Designing a minibinder for a Mur ligase domain

Our starting design is a 63-residue helical minibinder, modelled with its first and third helices against a Mur ligase domain-containing protein from Desulfosarcina. Nothing here is measured in a lab: the structures are computed, and so is every outcome.

The target, possibly one domain of the protein: MYLKKYHIHFVGIGGIGMSGIAELLLNLGYRVSGSDVKASDITVNLARLGGIIHIGHRAEQIVDADVVVVSSAIDRQNPEVSAARQAAIPVIPRAEM

The starting binder: SPNIVAEFLILMLELVVRKTKEGASTETIKEALADIARKYVRNFSDEDRETAYELYELIVRQL

Predicted complex (target, then binder):
């Protein structure tokens, strides 16, 4: 049975850990979007794989996300995180080891 | 529910990424995924558990 295609939004998608997870999700056929403060070879590759990449952090970027995954480096005041909380969209922090 | 299953999916993928960076074999990664799946889904509803195992199988197939 195929699962419903979830939309996963990554805050800080260009980080090595985040991008690895995002790439796996794209290869599995999930919808992936994400944000980072700068474009990089990582974000260009994710876009080539079909990811929707935003440069900068803006509240409207989480529209239609089913879940938001947040890098541990992201400030608590991030507008995407605030918008997700207001919309009751689950926010999953990724802890670094 | 979609929330708990989404959290489980991200947990599995984080494990795959981490173990791969550590140089673990595919077999070691599959064993670690099986361990997490068994422990994490214990208290899921029957519907969520079924979905969680389908996601687990999809990820294992990609390895």
């Amino acid at each position: 049975m195929y699962l419903k295609k979830y939309h996963i939004h990554f805050v800080g998608i260009g980080g090595i850990g985040m991008s690895g997870i995002a790439e796996l999700l794209l290869n599995l056929g999930y919808r992936v979007s994400g944000s980072d403060v700068k474009a990089s070879d990582i974000t260009v590759n994710l876009a080539r794989l079909g990811g929707i990449i935003h440069i900068g952090h803006r509240a409207e970027q989480i529209v239609d996300a089913d879940v938001v995954v947040v890098s541990s480096a992201i400030d608590r005041q991030n507008p995407e995180v605030s918008a997700a909380r207001q919309a009751a969209i689950p926010v999953i922090p990724r802890a670094e080891m | 529910s979609p929330n708990i299953v989404a959290e489980f999916l991200i947990l599995m993928l984080e494990l795959v990424v981490r173990k791969t960076k550590e140089g673990a074999s595919t077999e070691t990664i599959k064993e670690a995924l099986a361990d997490i799946a068994r422990k994490y889904v214990r208290n899921f509803s029957d519907e969520d558990r079924e979905t969680a195992y389908e996601l687990y199988e999809l990820i294992v197939r990609q390895l």

The binder's first helix lays L9, I10, L13, V16 and V17 across a greasy target surface that includes I21, L24, L25 and V69. Its third helix reaches target M1 and L28. Each round makes replacements in the parent sequence, meaning the best binder so far.

We begin with V17->S, where the first-helix valine rests against target G20 and I21. Does this strengthen or weaken the complex? It is predicted to weaken it, so valine stays. No reliable pose emerges, but a small polar serine probably covers this nonpolar patch poorly.

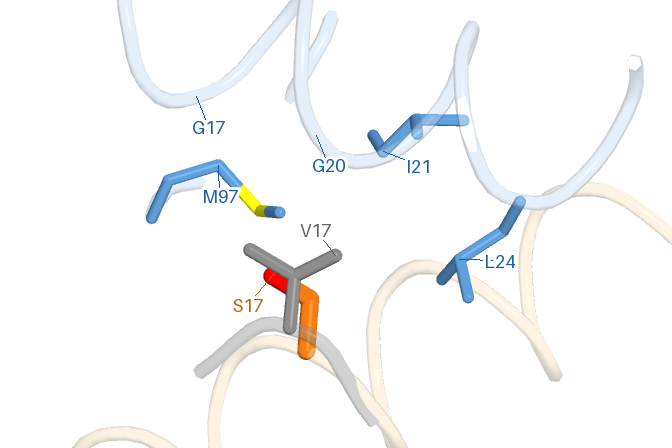
V17->S near target G20, I21 and L24, with the old side chain gray, the new one orange and target residues blue. In every panel, a dashed line is a polar contact in that particular model; the text counts only contacts that most of the models share.

Binder E14, on the same helix, touches target I21 and R94, forming a salt bridge with the arginine. Is E14->D helpful, harmful or neutral? Neutral, by prediction, and the parent sequence stands. Aspartate keeps both partners, while contacts appear elsewhere with target Y6, I8 and P90. The shorter acid apparently reaches far enough.

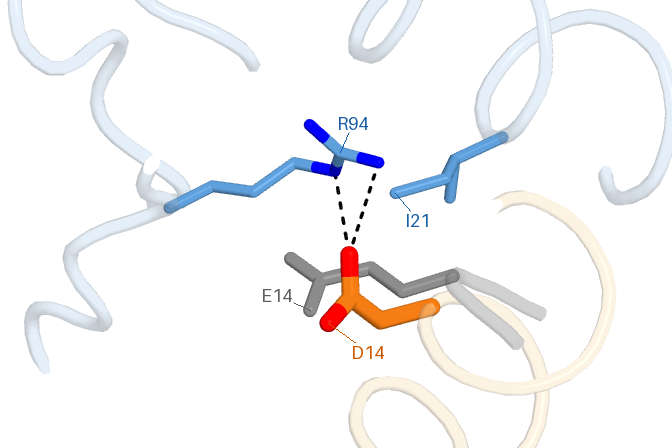
E14->D beside target I21 and R94.

Farther along, binder K21 only grazes target I16 and G17. What does K21->R do to binding strength? Predicted strength increases, and R21 is carried forward. Arginine settles against target I16, perhaps because its broad, flat tip offers more surface while keeping the positive charge.

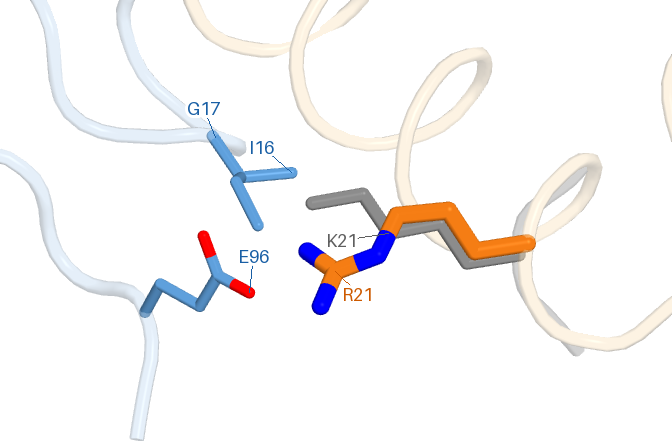
K21->R with target I16, G17 and E96.

In the third helix, binder L55 leans on target L3. Does L55->H outperform the parent sequence? In the prediction it does, and H55 is kept. Histidine retains target L3, adds Y6 and Y30, and hydrogen-bonds to Y30; the first helix gains contacts too. A polar ring plausibly suits tyrosines, which offer both aromatic surface and a hydroxyl.

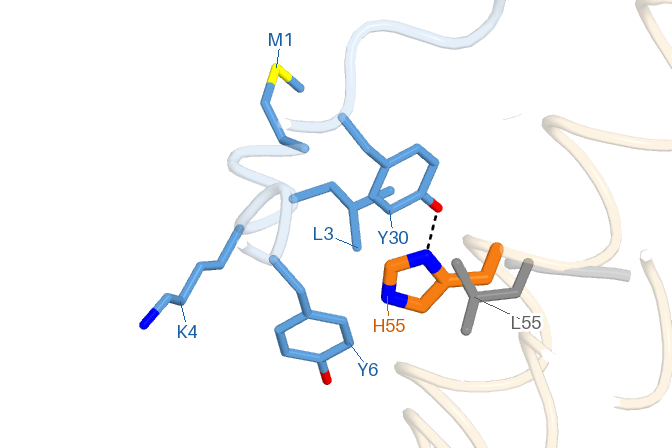
L55->H among target L3, Y6 and Y30.

Binder V17 now touches target G20, I21, L24 and M97. Suppose we need a binder at least as good as the parent sequence: does V17->K clear that bar? No, it is predicted to fall far short and is dropped. Its placement is uncertain, but with serine and lysine both losing, this site seems to need a nonpolar side chain, and burying a charge may be especially costly.

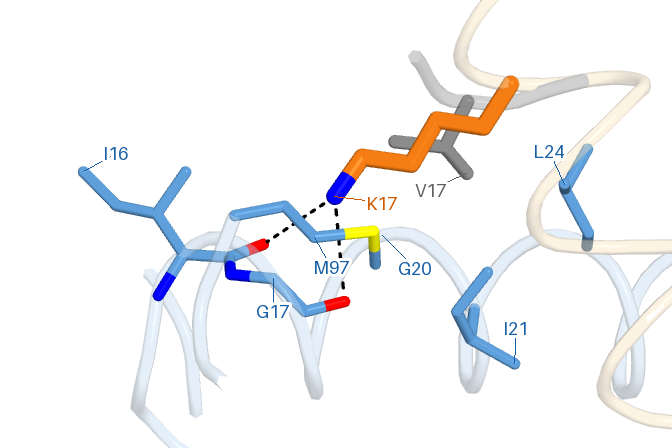
V17->K near target G20, I21, L24 and M97.

Next comes E54->A/Q62->N, at third-helix residues touching target L3 and L28, respectively. Would the binder bind better or worse? Better, as modelled, and both replacements join the parent sequence. Each keeps its partner, so the contacts do not explain the gain, and we cannot credit either alone.

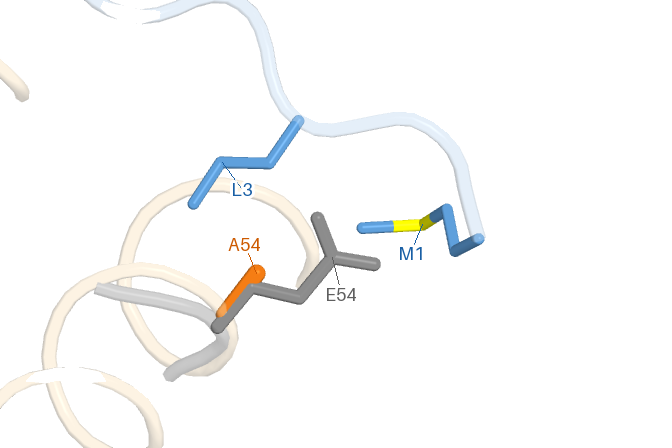
E54->A with target M1 and L3.

Back in the first helix, binder L11 brushes target R94, while L13 nestles among target I21, L24 and L25. Does L11->Q/L13->K make the complex stronger or weaker? Far weaker, by prediction, so both leucines stay. There is no dependable pose to inspect. A charge in the greasy patch is a natural suspect, though the glutamine may share the blame.

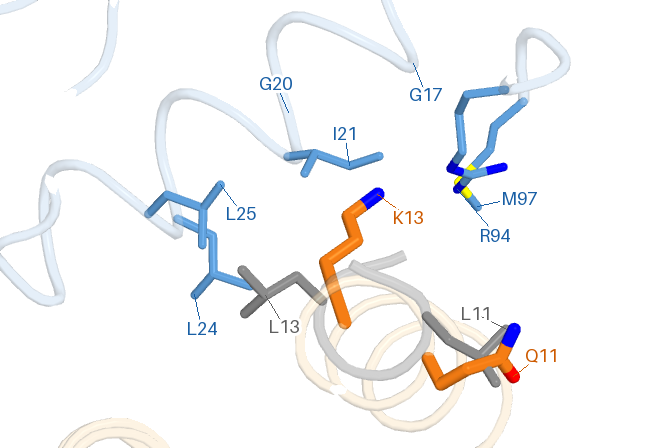
L11->Q/L13->K near target I21, L24, L25 and R94.

Binder A6, early in the first helix, meets target Y6 and V67, and binder T51, in the third, skims that same tyrosine. Does A6->F/T51->D help, hurt or do neither? The computed effect is neutral, and neither is kept. Phenylalanine adds target D66 and P90, and aspartate hydrogen-bonds to target Y6, but binder V5 loses that tyrosine. Gains and losses may cancel.

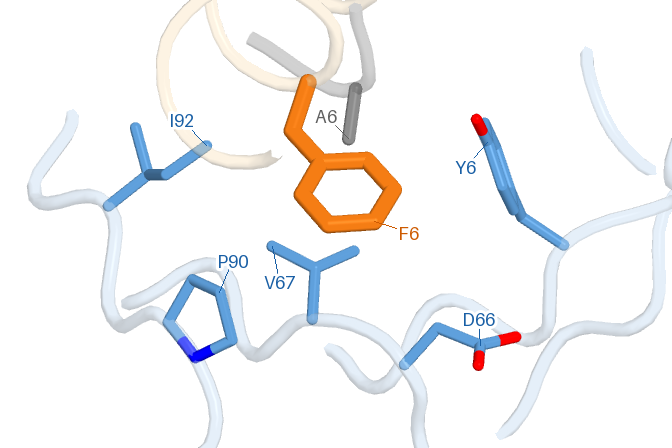
A6->F among target Y6, D66, V67 and P90.

Now take A6->F/E14->D, with the alanine against target Y6 and V67, and the glutamate touching target I21 and pairing with R94. What happens to binding strength? It is predicted to be about the same, so the parent sequence stands. The ring again reaches target D66 and P90, and the salt bridge survives. In both pairings, extra contact at position 6 brings no evident benefit.

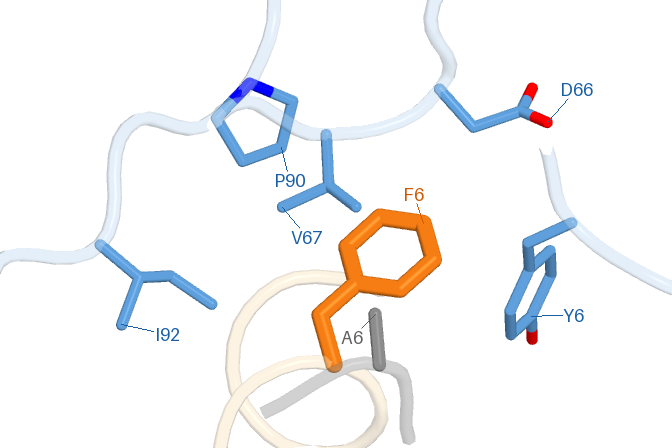
A6->F beside target Y6, D66, V67 and P90.

Near the binder's end, N62 lies against target L28. Is it fair to say that N62->Y beats the parent sequence? Yes, predicted binding improves, and Y62 is adopted. Tyrosine spans target L24, N27 and L28 and hydrogen-bonds to N27. Its large ring probably covers surface that asparagine cannot reach.

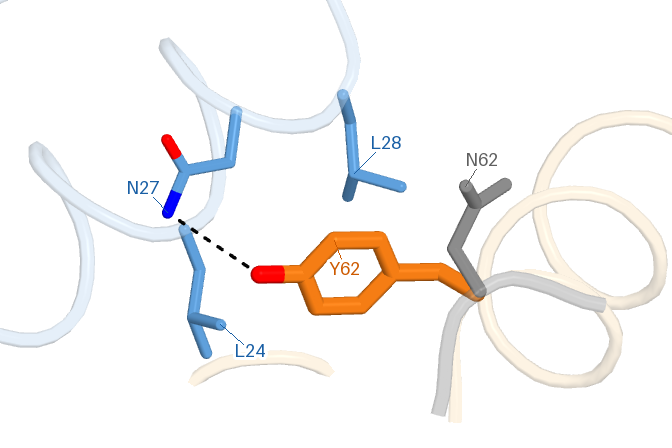
N62->Y with target L24, N27 and L28.

In the binder's opening loop, N3 rests on target P90. Is N3->A at least as good as the parent sequence? Yes, it is predicted to match it, though a tie leaves N3 in place. Alanine still meets the proline, and binder E14 and V17 pick up target M97. The amide seems dispensable.

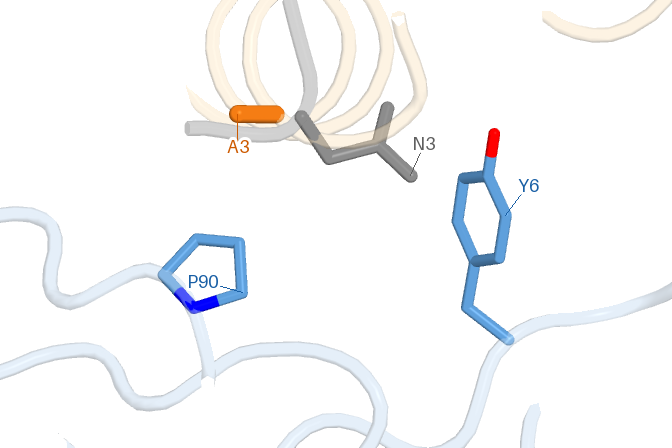
N3->A near target Y6 and P90.

Binder E7, in the first helix, lies along I92 on a target strand. Would binding be better or worse after E7->S? Far worse, by prediction, so glutamate remains. Serine hardly reaches the isoleucine. Glutamate's carbon stem may supply useful packing, although losing its charge or its greater helix preference could also matter.

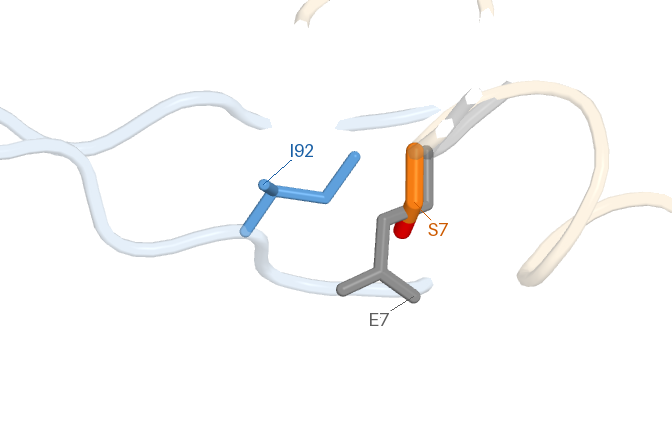
E7->S beside target I92.

Binder L58, in the third helix, contacts target K5, L28 and Y30. Does L58->D strengthen or weaken the complex? It weakens the modelled complex and is discarded. Aspartate makes a salt bridge with target K5 but gives up L28 and Y30. The charge pair apparently cannot repay the lost nonpolar packing.

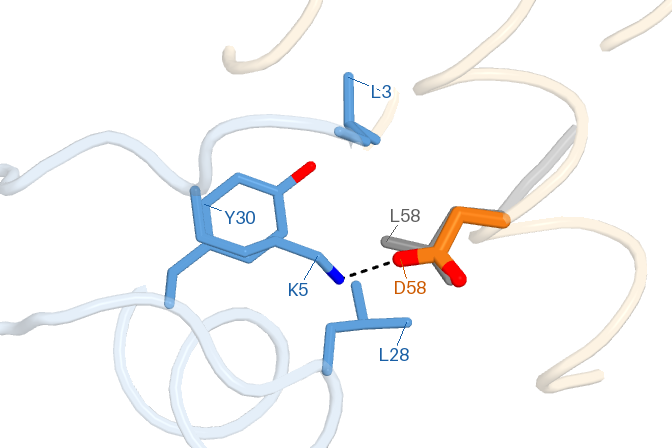
L58->D among target K5, L28 and Y30.

Binder M12 sits in the first helix without any consistent target contact. How would you rate M12->L: helpful, harmful or neutral? It is predicted to hurt greatly, and methionine stays. Leucine has no lasting contact either, so the interface offers no explanation. Perhaps methionine supports the binder's own fold.

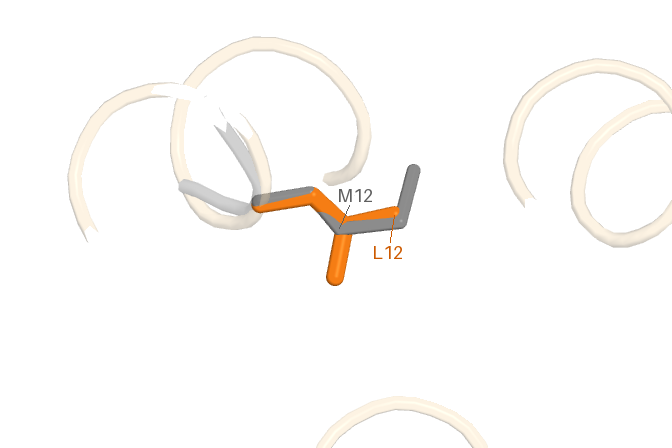
M12->L, with no target residue near enough to draw.

Binder Y62 covers target L24, N27 and L28, with its hydrogen bond to N27. How does Y62->W affect binding strength? Computed strength is essentially unchanged, and tyrosine is retained. Tryptophan touches the same residues without that bond, suggesting that aromatic coverage matters more here than the hydroxyl.

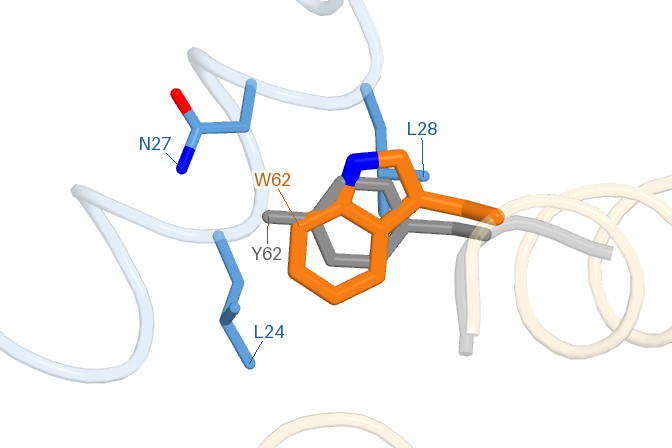
Y62->W with target L24, N27 and L28.

Binder I10, in the first helix, presses on V69 in a target strand. Does I10->V outperform the parent sequence? No, it is predicted to underperform, so isoleucine stays. Valine keeps target V69 and adds I92, and binder V17 gains target M97, but binder A54 and L58 lose target L3 and K5, respectively. The smaller side chain may shift how the binder sits, at the third helix's expense.

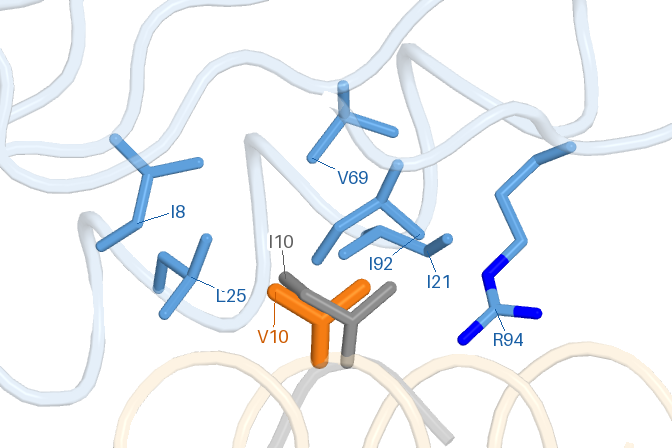
I10->V among target I8, V69 and I92.

The best design overall carries K21->R/E54->A/L55->H/Q62->Y. It has a confidently modelled interface and is predicted to bind far better than the start.

Its sequence: SPNIVAEFLILMLELVVRKTREGASTETIKEALADIARKYVRNFSDEDRETAYAHYELIVRYL

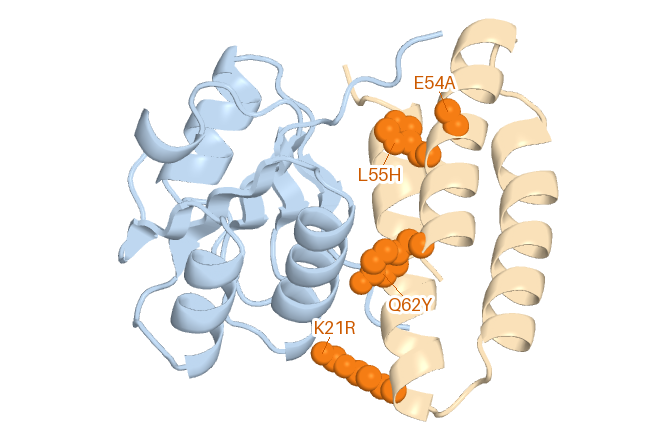
The whole final complex, with the target pale blue, the binder pale orange and side chains that differ from the start as orange spheres.

So what does this target want from a binder? The predictions favor a nonpolar first-helix face, with L9, I10, L13, V16 and V17 covering the surface around target I21, L24, L25 and V69. Around that face they favor glutamate over serine at 7, either acid at 14 to pair with target R94, and arginine at 21, which in the final model hydrogen-bonds to the backbone of target I16. On the third helix, they favor histidine at 55 bonding to target Y30, leucine at 58, and a large aromatic at 62. Alanine at 54 is supported only as part of a pair.

The predictions argue against polar or charged side chains at binder position 17 and probably 13, shortening I10, and trading L58's packing for a salt bridge. They also favor keeping M12 over leucine, even though it makes no regular contact with the target.